The starting design is a 114-residue nanobody set against a helical face and neighbouring loops of a carrier domain-containing protein from Actinomycetes, possibly one domain of a larger chain.

Target sequence: MWDESFGELLRKHLPLLESGDELTPDLSLRDFGLDSMGMVSLLSSLEDMYGVRFVDDALNDDNFATPETLWNALAAMR

Starting nanobody: QVQLQESGGGLVQAGGSLRLSCAASGSTFSITIGGWYRQAPGKQREFVAISYRDLTKYAGSVKGRFTISRDNAKNTVYLQMNSLEPEDTAVYYCNVLIGNTQYWGQGTQVTVSA

The two are predicted to dock like this:
Amino acid sequence: MWDESFGELLRKHLPLLESGDELTPDLSLRDFGLDSMGMVSLLSSLEDMYGVRFVDDALNDDNFATPETLWNALAAMR
Amino acid sequence: QVQLQESGGGLVQAGGSLRLSCAASGSTFSITIGGWYRQAPGKQREFVAISYRDLTKYAGSVKGRFTISRDNAKNTVYLQMNSLEPEDTAVYYCNVLIGNTQYWGQGTQVTVSA
């Protein structure tokens, strides 16, 4: 699905996801603490980690809904 | 020490406009992320708008009516609020990232009368 670095980065931006909890593909990022400032910080970190640049309306609820949707949005830009 | 000065709130009739400002001082760093949140009486604080580089995001309830912008020379974030409705009545807070630190404004009241 996604690589280990992506999962580790996501966990850093999900303060309500405990270390024993599974990061599932359909997990609601918002329910586990990703707010709008966190979305921007996460987006910036992904740009640095994967060498991509998000543009247009990339900061949207669909892209940042779950680990799977975010990974797919990132993959579409690589 | 960083200081945030919020202004532009007040009382306005429905359909009217206001422009909120949030100016940062006391730092050599610019605002890199600027945002606005609001809290109506008896409700949880909710996201309104955020700006990062050329990227913006708006709450669905304000999209098309509100516009966030930044003036890096003045280290200031703005929220242009058009077509105001009574449901927009709230205390509005700016939230900014400067350097690696988040700062919150003290809040400014916006009241929209019918």

Residues are numbered sequentially along each chain, not by an antibody scheme. All structures and changes in binding described here are computational predictions, not measurements.

The binder's CDR2 spans much of the site. Its Ile50 and Tyr52 lie against the target helix bearing Val40, while its Arg53, Leu55 and Lys57 reach the adjoining loop. Binder Ile33 in CDR1 and Leu97 and Gln102 in CDR3 gather around target Met37, and framework Phe47 meets target Ser36. Every substitution is in the binder and is judged against the baseline, the best design so far.

## Trial 1

The pair p.Tyr52Phe/p.Leu55Asn alters CDR2. Tyr52 touches target Val40 and Leu43 and hydrogen-bonds to Ser44; Leu55 nestles among target Leu43, Phe54, Val55 and Leu59. The change is expected to hurt greatly, and no reliable pose emerges. Either the lost hydroxyl or a polar amide in a hydrophobic patch could be responsible.

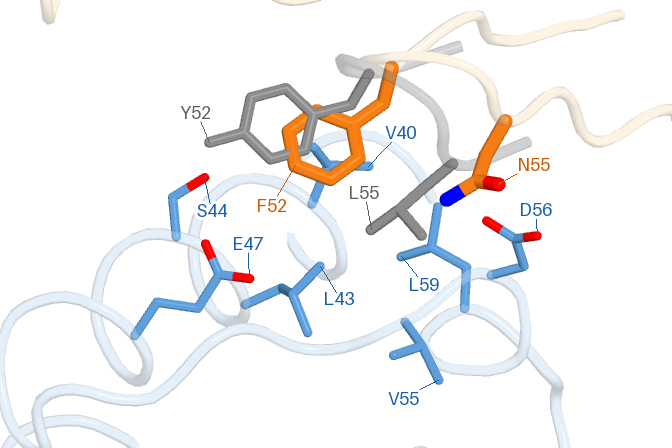
The p.Tyr52Phe/p.Leu55Asn sites near target Val40, Leu43, Ser44 and Leu59, with old side chains gray, new ones orange and target residues blue. The close-ups each come from a single predicted structure, whose polar contacts are dashed; a bond that most other predictions lack is treated as absent in the text.

## Trial 2

In p.Arg53Phe/p.Gln102Met, the outgoing arginine forms a salt bridge with target Glu47 and a hydrogen bond to the Phe54 backbone, despite lying against the target's own Arg53. Gln102 touches target Met37. This is expected to hurt badly. The binding mode becomes uncertain, plausibly because phenylalanine can make neither polar interaction.

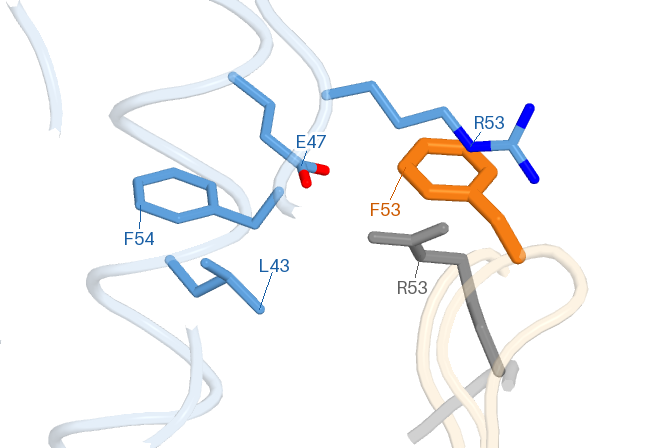
The p.Arg53Phe site beside target Glu47, Arg53 and Phe54.

## Trial 3

With p.Lys57Phe/p.Asn100Gly, a lysine that pairs with target Asp61, touches Met39 and Leu59, and sits near the like-charged Arg30 is replaced. Asn100 has no lasting contact. Predicted binding is essentially unchanged. Phe57 spreads across target Ser36, Met39, Leu59, Asn60 and Asp61, while Gly100 stays clear. Broader packing and relief of repulsion may offset the lost salt bridge.

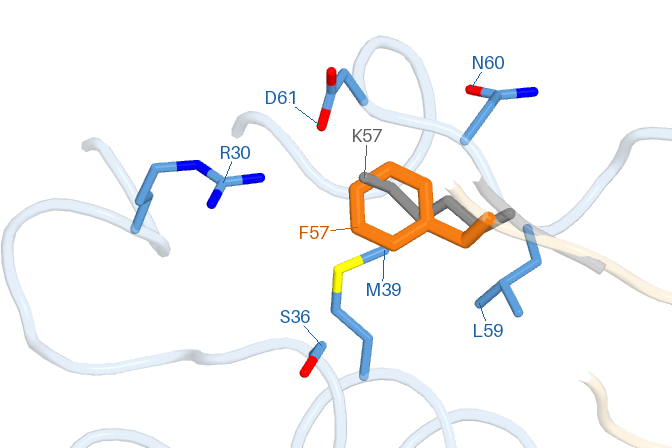
The p.Lys57Phe site among target Arg30, Met39, Leu59 and Asp61.

## Trial 4

The substitutions p.Ile33Leu/p.Leu55Ile exchange isomers. Ile33 contacts target Met37 and Val40, and Leu55 occupies the hydrophobic patch around target Phe54. They are expected to hurt severely, leaving no dependable pose. Since size and hydrophobicity are preserved, side-chain branching probably matters, though either position could be the cause.

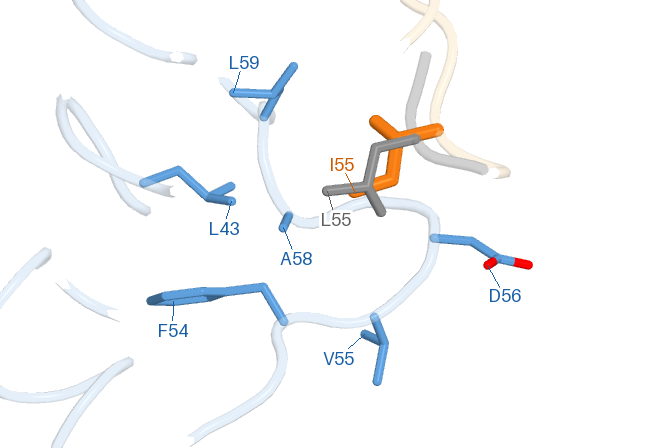
The p.Leu55Ile site near target Leu43, Phe54, Val55 and Leu59.

## Trial 5

Next, p.Leu55Ile/p.Lys57Arg/p.Leu97Glu changes the leucine in that patch, the lysine paired with target Asp61, and a CDR3 leucine touching target Met37. The net effect is expected to be neutral.

Ile55 gives up the patch for target Asp56, Arg57 keeps the salt bridge, and Glu97 hydrogen-bonds to target Ser41. Binder Tyr37 also gains a hydrogen bond to the target Met37 backbone. Isoleucine at 55 can thus be tolerated, perhaps because new polar contacts compensate.

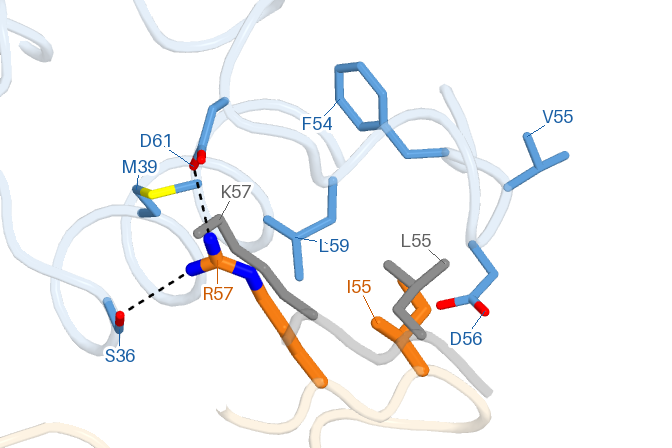
The p.Leu55Ile/p.Lys57Arg sites near target Asp56, Leu59 and Asp61.

## Trial 6

The combination p.Ile33Val/p.Ile50Tyr/p.Asn95Leu faces the target helix, where Ile33 meets Met37 and Val40, Ile50 meets Ser36 and Val40, and Asn95 grazes Met37. It is expected to hurt considerably, and the model cannot place the binder with confidence. Tyrosine may be too bulky for position 50, although it is not tested alone.

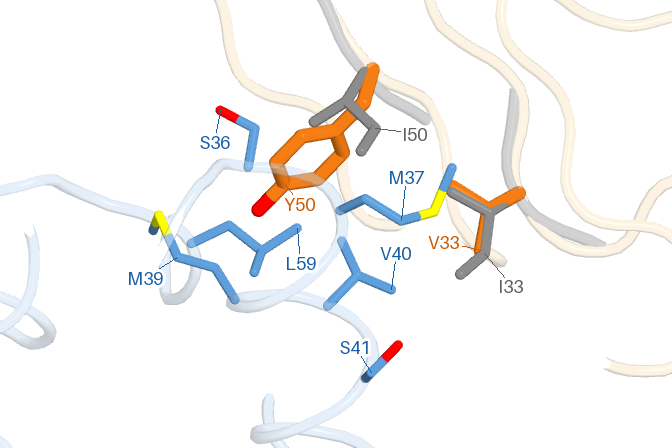
The p.Ile33Val/p.Ile50Tyr sites, overlaid on the baseline pose, near target Ser36, Met37 and Val40.

## Trial 7

In p.Tyr52Met/p.Leu55Ser/p.Lys57His, the binder replaces its ring against target Val40 and Ser44, its leucine in the hydrophobic patch and its partner for target Asp61. Together these are expected to hurt greatly. No trustworthy pose results, probably because so much of the CDR2 contact surface changes at once.

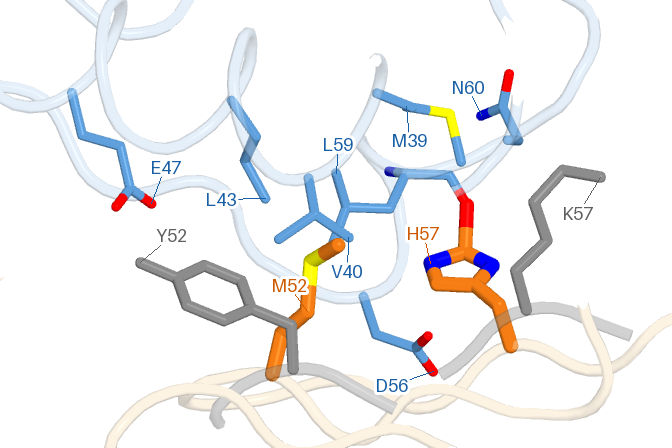
The p.Tyr52Met/p.Lys57His sites near target Met39, Val40, Leu43 and Leu59.

## Trial 8

The pair p.Arg53Asn/p.Gln102Leu revisits the arginine linking target Glu47 and Phe54 and the glutamine beside target Met37. It is expected to hurt badly, with the placement left unresolved. Asparagine is polar but short and neutral, so reach and charge may both count at 53. As in trial 2, a hydrophobic residue at 102 could share the blame.

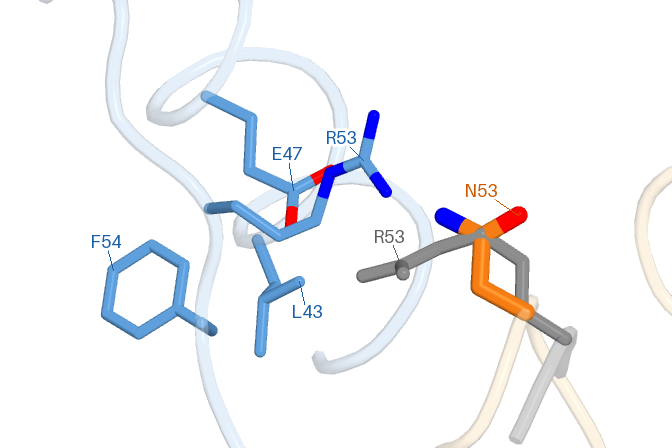
The p.Arg53Asn site beside target Glu47, Arg53 and Phe54.

## Trial 9

With p.Lys57Tyr/p.Gln102His, rings replace the lysine between target Arg30 and Asp61 and the glutamine on target Met37. This is expected to help, and the variant becomes the baseline.

Tyr57 hydrogen-bonds to both target Arg30 and Asp61 while lying against Ser36, Met39 and Leu59. His102 stays on target Met37, which loses binder Ile33 but gains Tyr37, Asn95 and Trp104. A hydroxyl can both donate and accept hydrogen bonds, which suits a site with opposite charges. That may explain the contrast with phenylalanine, though His102 could also contribute.

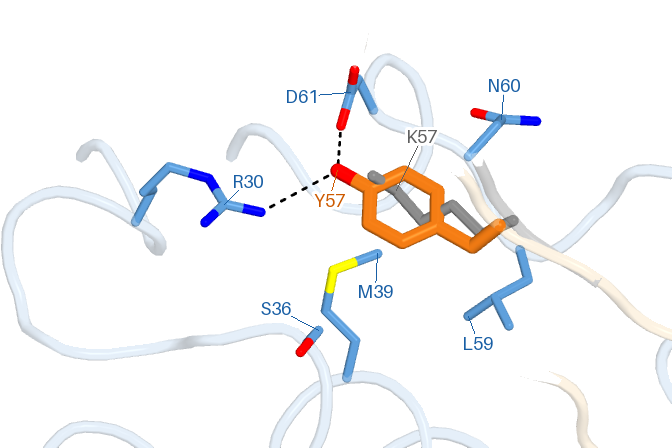
The p.Lys57Tyr site among target Arg30, Met39, Leu59 and Asp61.

## Trial 10

The set p.Ile33Val/p.Thr56Lys/p.Asn95Leu alters residues that respectively contact target Val40, brush Leu59 and touch Met37. It is expected to help, and all three substitutions carry forward.

Val33 and Lys56 only skim their predecessors' partners. Leu95 remains on target Met37, while binder Tyr37 and Trp104 lose it. These contacts do not explain the gain. However, Val33 and Leu95 also appeared in trial 6, which strengthens the suspicion against Tyr50.

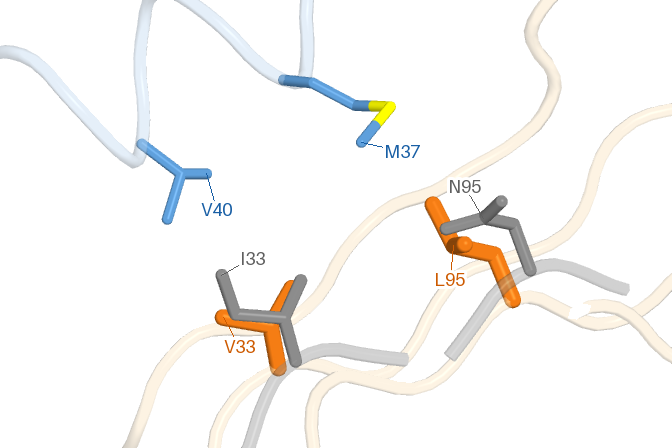
The p.Ile33Val/p.Asn95Leu sites beside target Met37 and Val40.

## Trial 11

In p.Leu55Ile/p.Tyr57Gly/p.Leu95Thr, the outgoing residues fill the hydrophobic patch, bridge target Arg30 and Asp61, and touch target Met37. The change is expected to hurt severely, and no convincing pose is found. Glycine removes every side-chain interaction at 57, possibly leaving nothing to offset a poorer fit at 55.

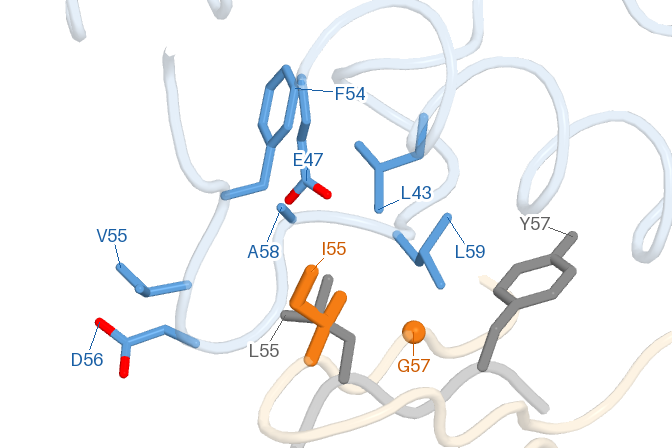
The p.Leu55Ile/p.Tyr57Gly sites near target Leu43, Phe54, Val55 and Leu59.

## Trial 12

The pair p.Tyr52Phe/p.Tyr57Gln replaces the tyrosine bonded to target Ser44 and the one bonded to target Arg30 and Asp61. It is expected to hurt greatly. The pose is uncertain, but one likely cost is that glutamine, although able to form hydrogen bonds, lacks a broad face for target Met39 and Leu59.

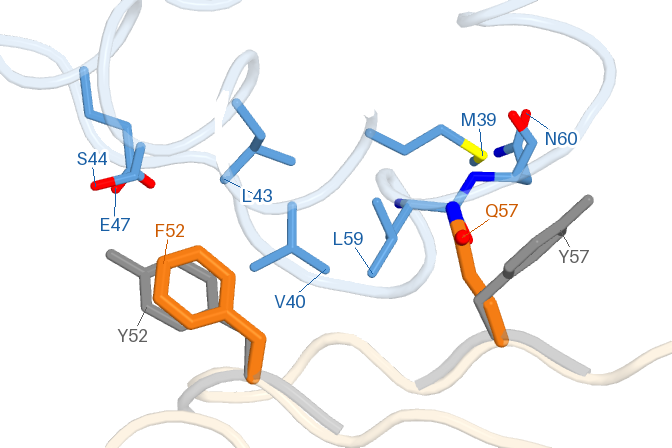
The p.Tyr52Phe/p.Tyr57Gln sites, overlaid on the baseline pose, near target Met39, Val40, Ser44 and Leu59.

## Trial 13

With p.Val33Phe/p.Tyr57Gln, a valine that lightly touches target Val40 changes along with the tyrosine bridging target Arg30 and Asp61. This is expected to hurt badly, again without a settled pose. Gln57 is common to this trial and the previous one, but a phenyl ring at 33 might also crowd the helix.

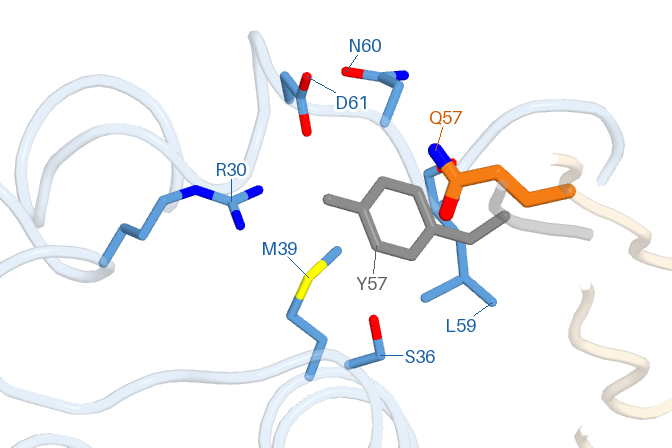
The p.Tyr57Gln site among target Arg30, Met39, Leu59 and Asp61.

## Trial 14

The combination p.Val33Tyr/p.Arg53Tyr/p.Leu55Thr affects the light contact with target Val40, the salt bridge to target Glu47 and the hydrophobic patch. It is expected to hurt considerably, and the binder has no reliable placement. Added bulk at 33, lost charge at 53 and a smaller, polar residue at 55 are all plausible causes.

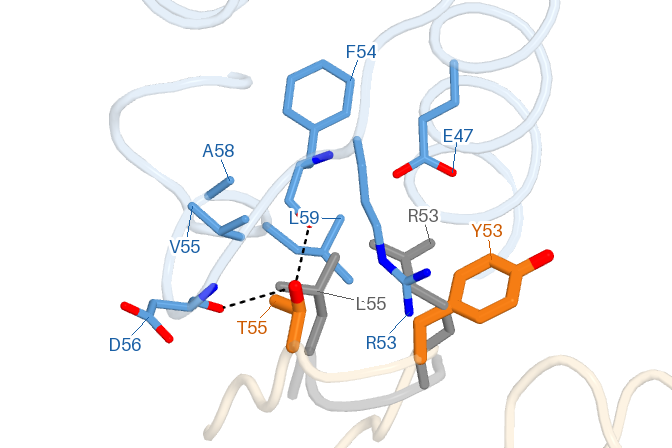
The p.Arg53Tyr/p.Leu55Thr sites near target Glu47, Arg53, Phe54 and Leu59.

## Trial 15

In p.Ser30Gly/p.Leu95Asn, a CDR1 serine with no persistent target contact is replaced, and the leucine on target Met37 reverts to asparagine. The pair is expected to help and becomes the baseline.

Asn95 keeps the contact with target Met37, and binder Tyr37 and Trp104 regain theirs, suggesting that asparagine leaves them better access. Gly30 stays off the target, so any effect it has is presumably indirect, perhaps through loop shape.

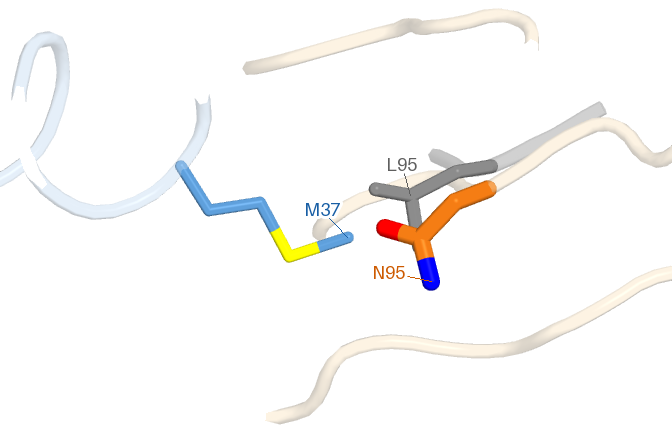
The p.Leu95Asn site beside target Met37.

## Trial 16

The set p.Val33Ile/p.Lys56Tyr/p.Tyr57Val changes the valine on target Val40, the lysine brushing target Leu59 and the tyrosine bonded to target Arg30 and Asp61. It is expected to hurt severely.

Ile33 adds a contact with target Ser41, but Tyr56 finds no stable partner and Val57 merely grazes target Leu59. Binder Tyr37 and Ile50 lose target Ser36, and binder Leu55 loses target Leu43. New polar contacts with target Glu47 and Arg53 apparently cannot make up for these losses and the missing ring at 57.

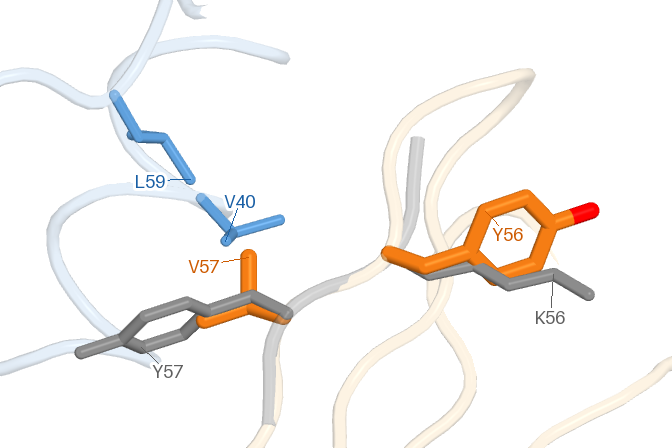
The p.Lys56Tyr/p.Tyr57Val sites near target Val40 and Leu59, with the baseline binder overlaid on the variant's pose.

## Trial 17

With p.Asp54Ser/p.Leu55Ser, serines replace an aspartate that just reaches target Asp56 and the leucine in the hydrophobic patch. This is expected to hurt greatly.

Ser54 hydrogen-bonds to target Asp56, and binder Tyr52 to target Glu47. Ser55, however, retains only target Leu59, losing Leu43, Phe54 and Val55. The lost nonpolar packing probably outweighs the added hydrogen bonds.

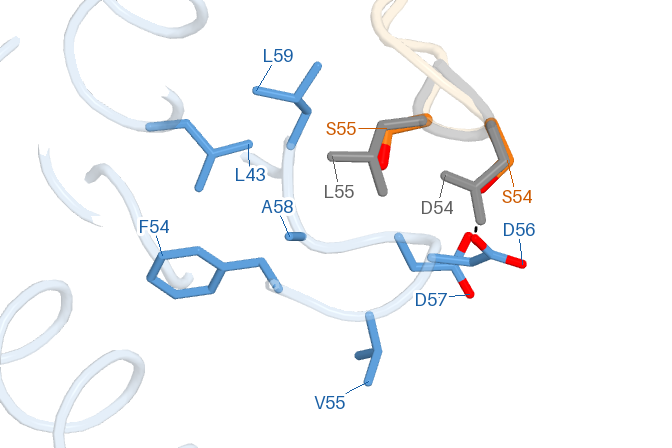
The p.Asp54Ser/p.Leu55Ser sites near target Leu43, Phe54, Asp56 and Leu59.

## Trial 18

In p.Tyr52Leu/p.Arg53Glu/p.Tyr57Leu, the outgoing residues cover target Val40, Leu43 and Ser44, pair with target Glu47, and bridge target Arg30 and Asp61. The change is expected to hurt badly and yields no credible pose. Both rings are gone, and Glu53 may be repelled by target Glu47, even with the target's Arg53 nearby.

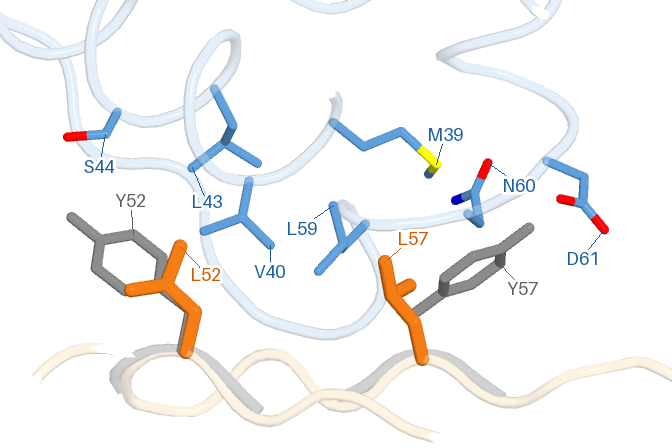
The p.Tyr52Leu/p.Tyr57Leu sites, overlaid on the baseline pose, near target Met39, Val40, Leu43 and Asp61.

## The resulting design

The best design is that of trial 15, which differs from the start by p.Ser30Gly/p.Ile33Val/p.Thr56Lys/p.Lys57Tyr/p.Gln102His. It is predicted to bind far better, with a confidently modelled interface.

Final nanobody: QVQLQESGGGLVQAGGSLRLSCAASGSTFGITVGGWYRQAPGKQREFVAISYRDLKYYAGSVKGRFTISRDNAKNTVYLQMNSLEPEDTAVYYCNVLIGNTHYWGQGTQVTVSA

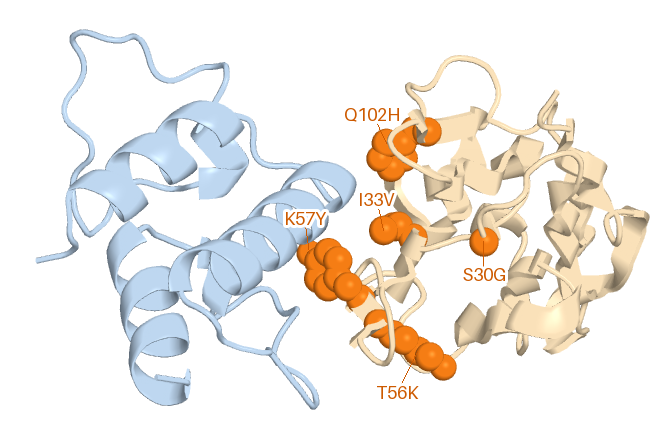
The final complex, with the target pale blue, the binder pale orange and side chains that differ from the start as orange spheres.

## What the target wants

The predictions favor an interface carried by CDR2, with the caveat that no substitution was tested alone. Binder position 52 suits tyrosine against target Val40, Leu43 and Ser44. Position 53 suits arginine, long and positive enough to engage target Glu47 and the Phe54 backbone. Position 55 suits leucine in the patch formed by target Leu43, Phe54, Val55 and Leu59. Position 57 does best with tyrosine, whose ring covers target Met39 and Leu59 while it hydrogen-bonds to Arg30 and Asp61, although lysine, arginine and phenylalanine appear workable.

Along the target helix, the predictions favor compact aliphatic residues at binder positions 33 and 50 against Val40, with binder Tyr37, Asn95, His102 and Trp104 surrounding target Met37. They argue against aromatic bulk at 33 or 50, replacing Tyr52 or Arg53, polar residues at 55, and small or aliphatic residues or glutamine at 57. Extra hydrogen bonds at the margins are not expected to repay lost packing in the hydrophobic patch.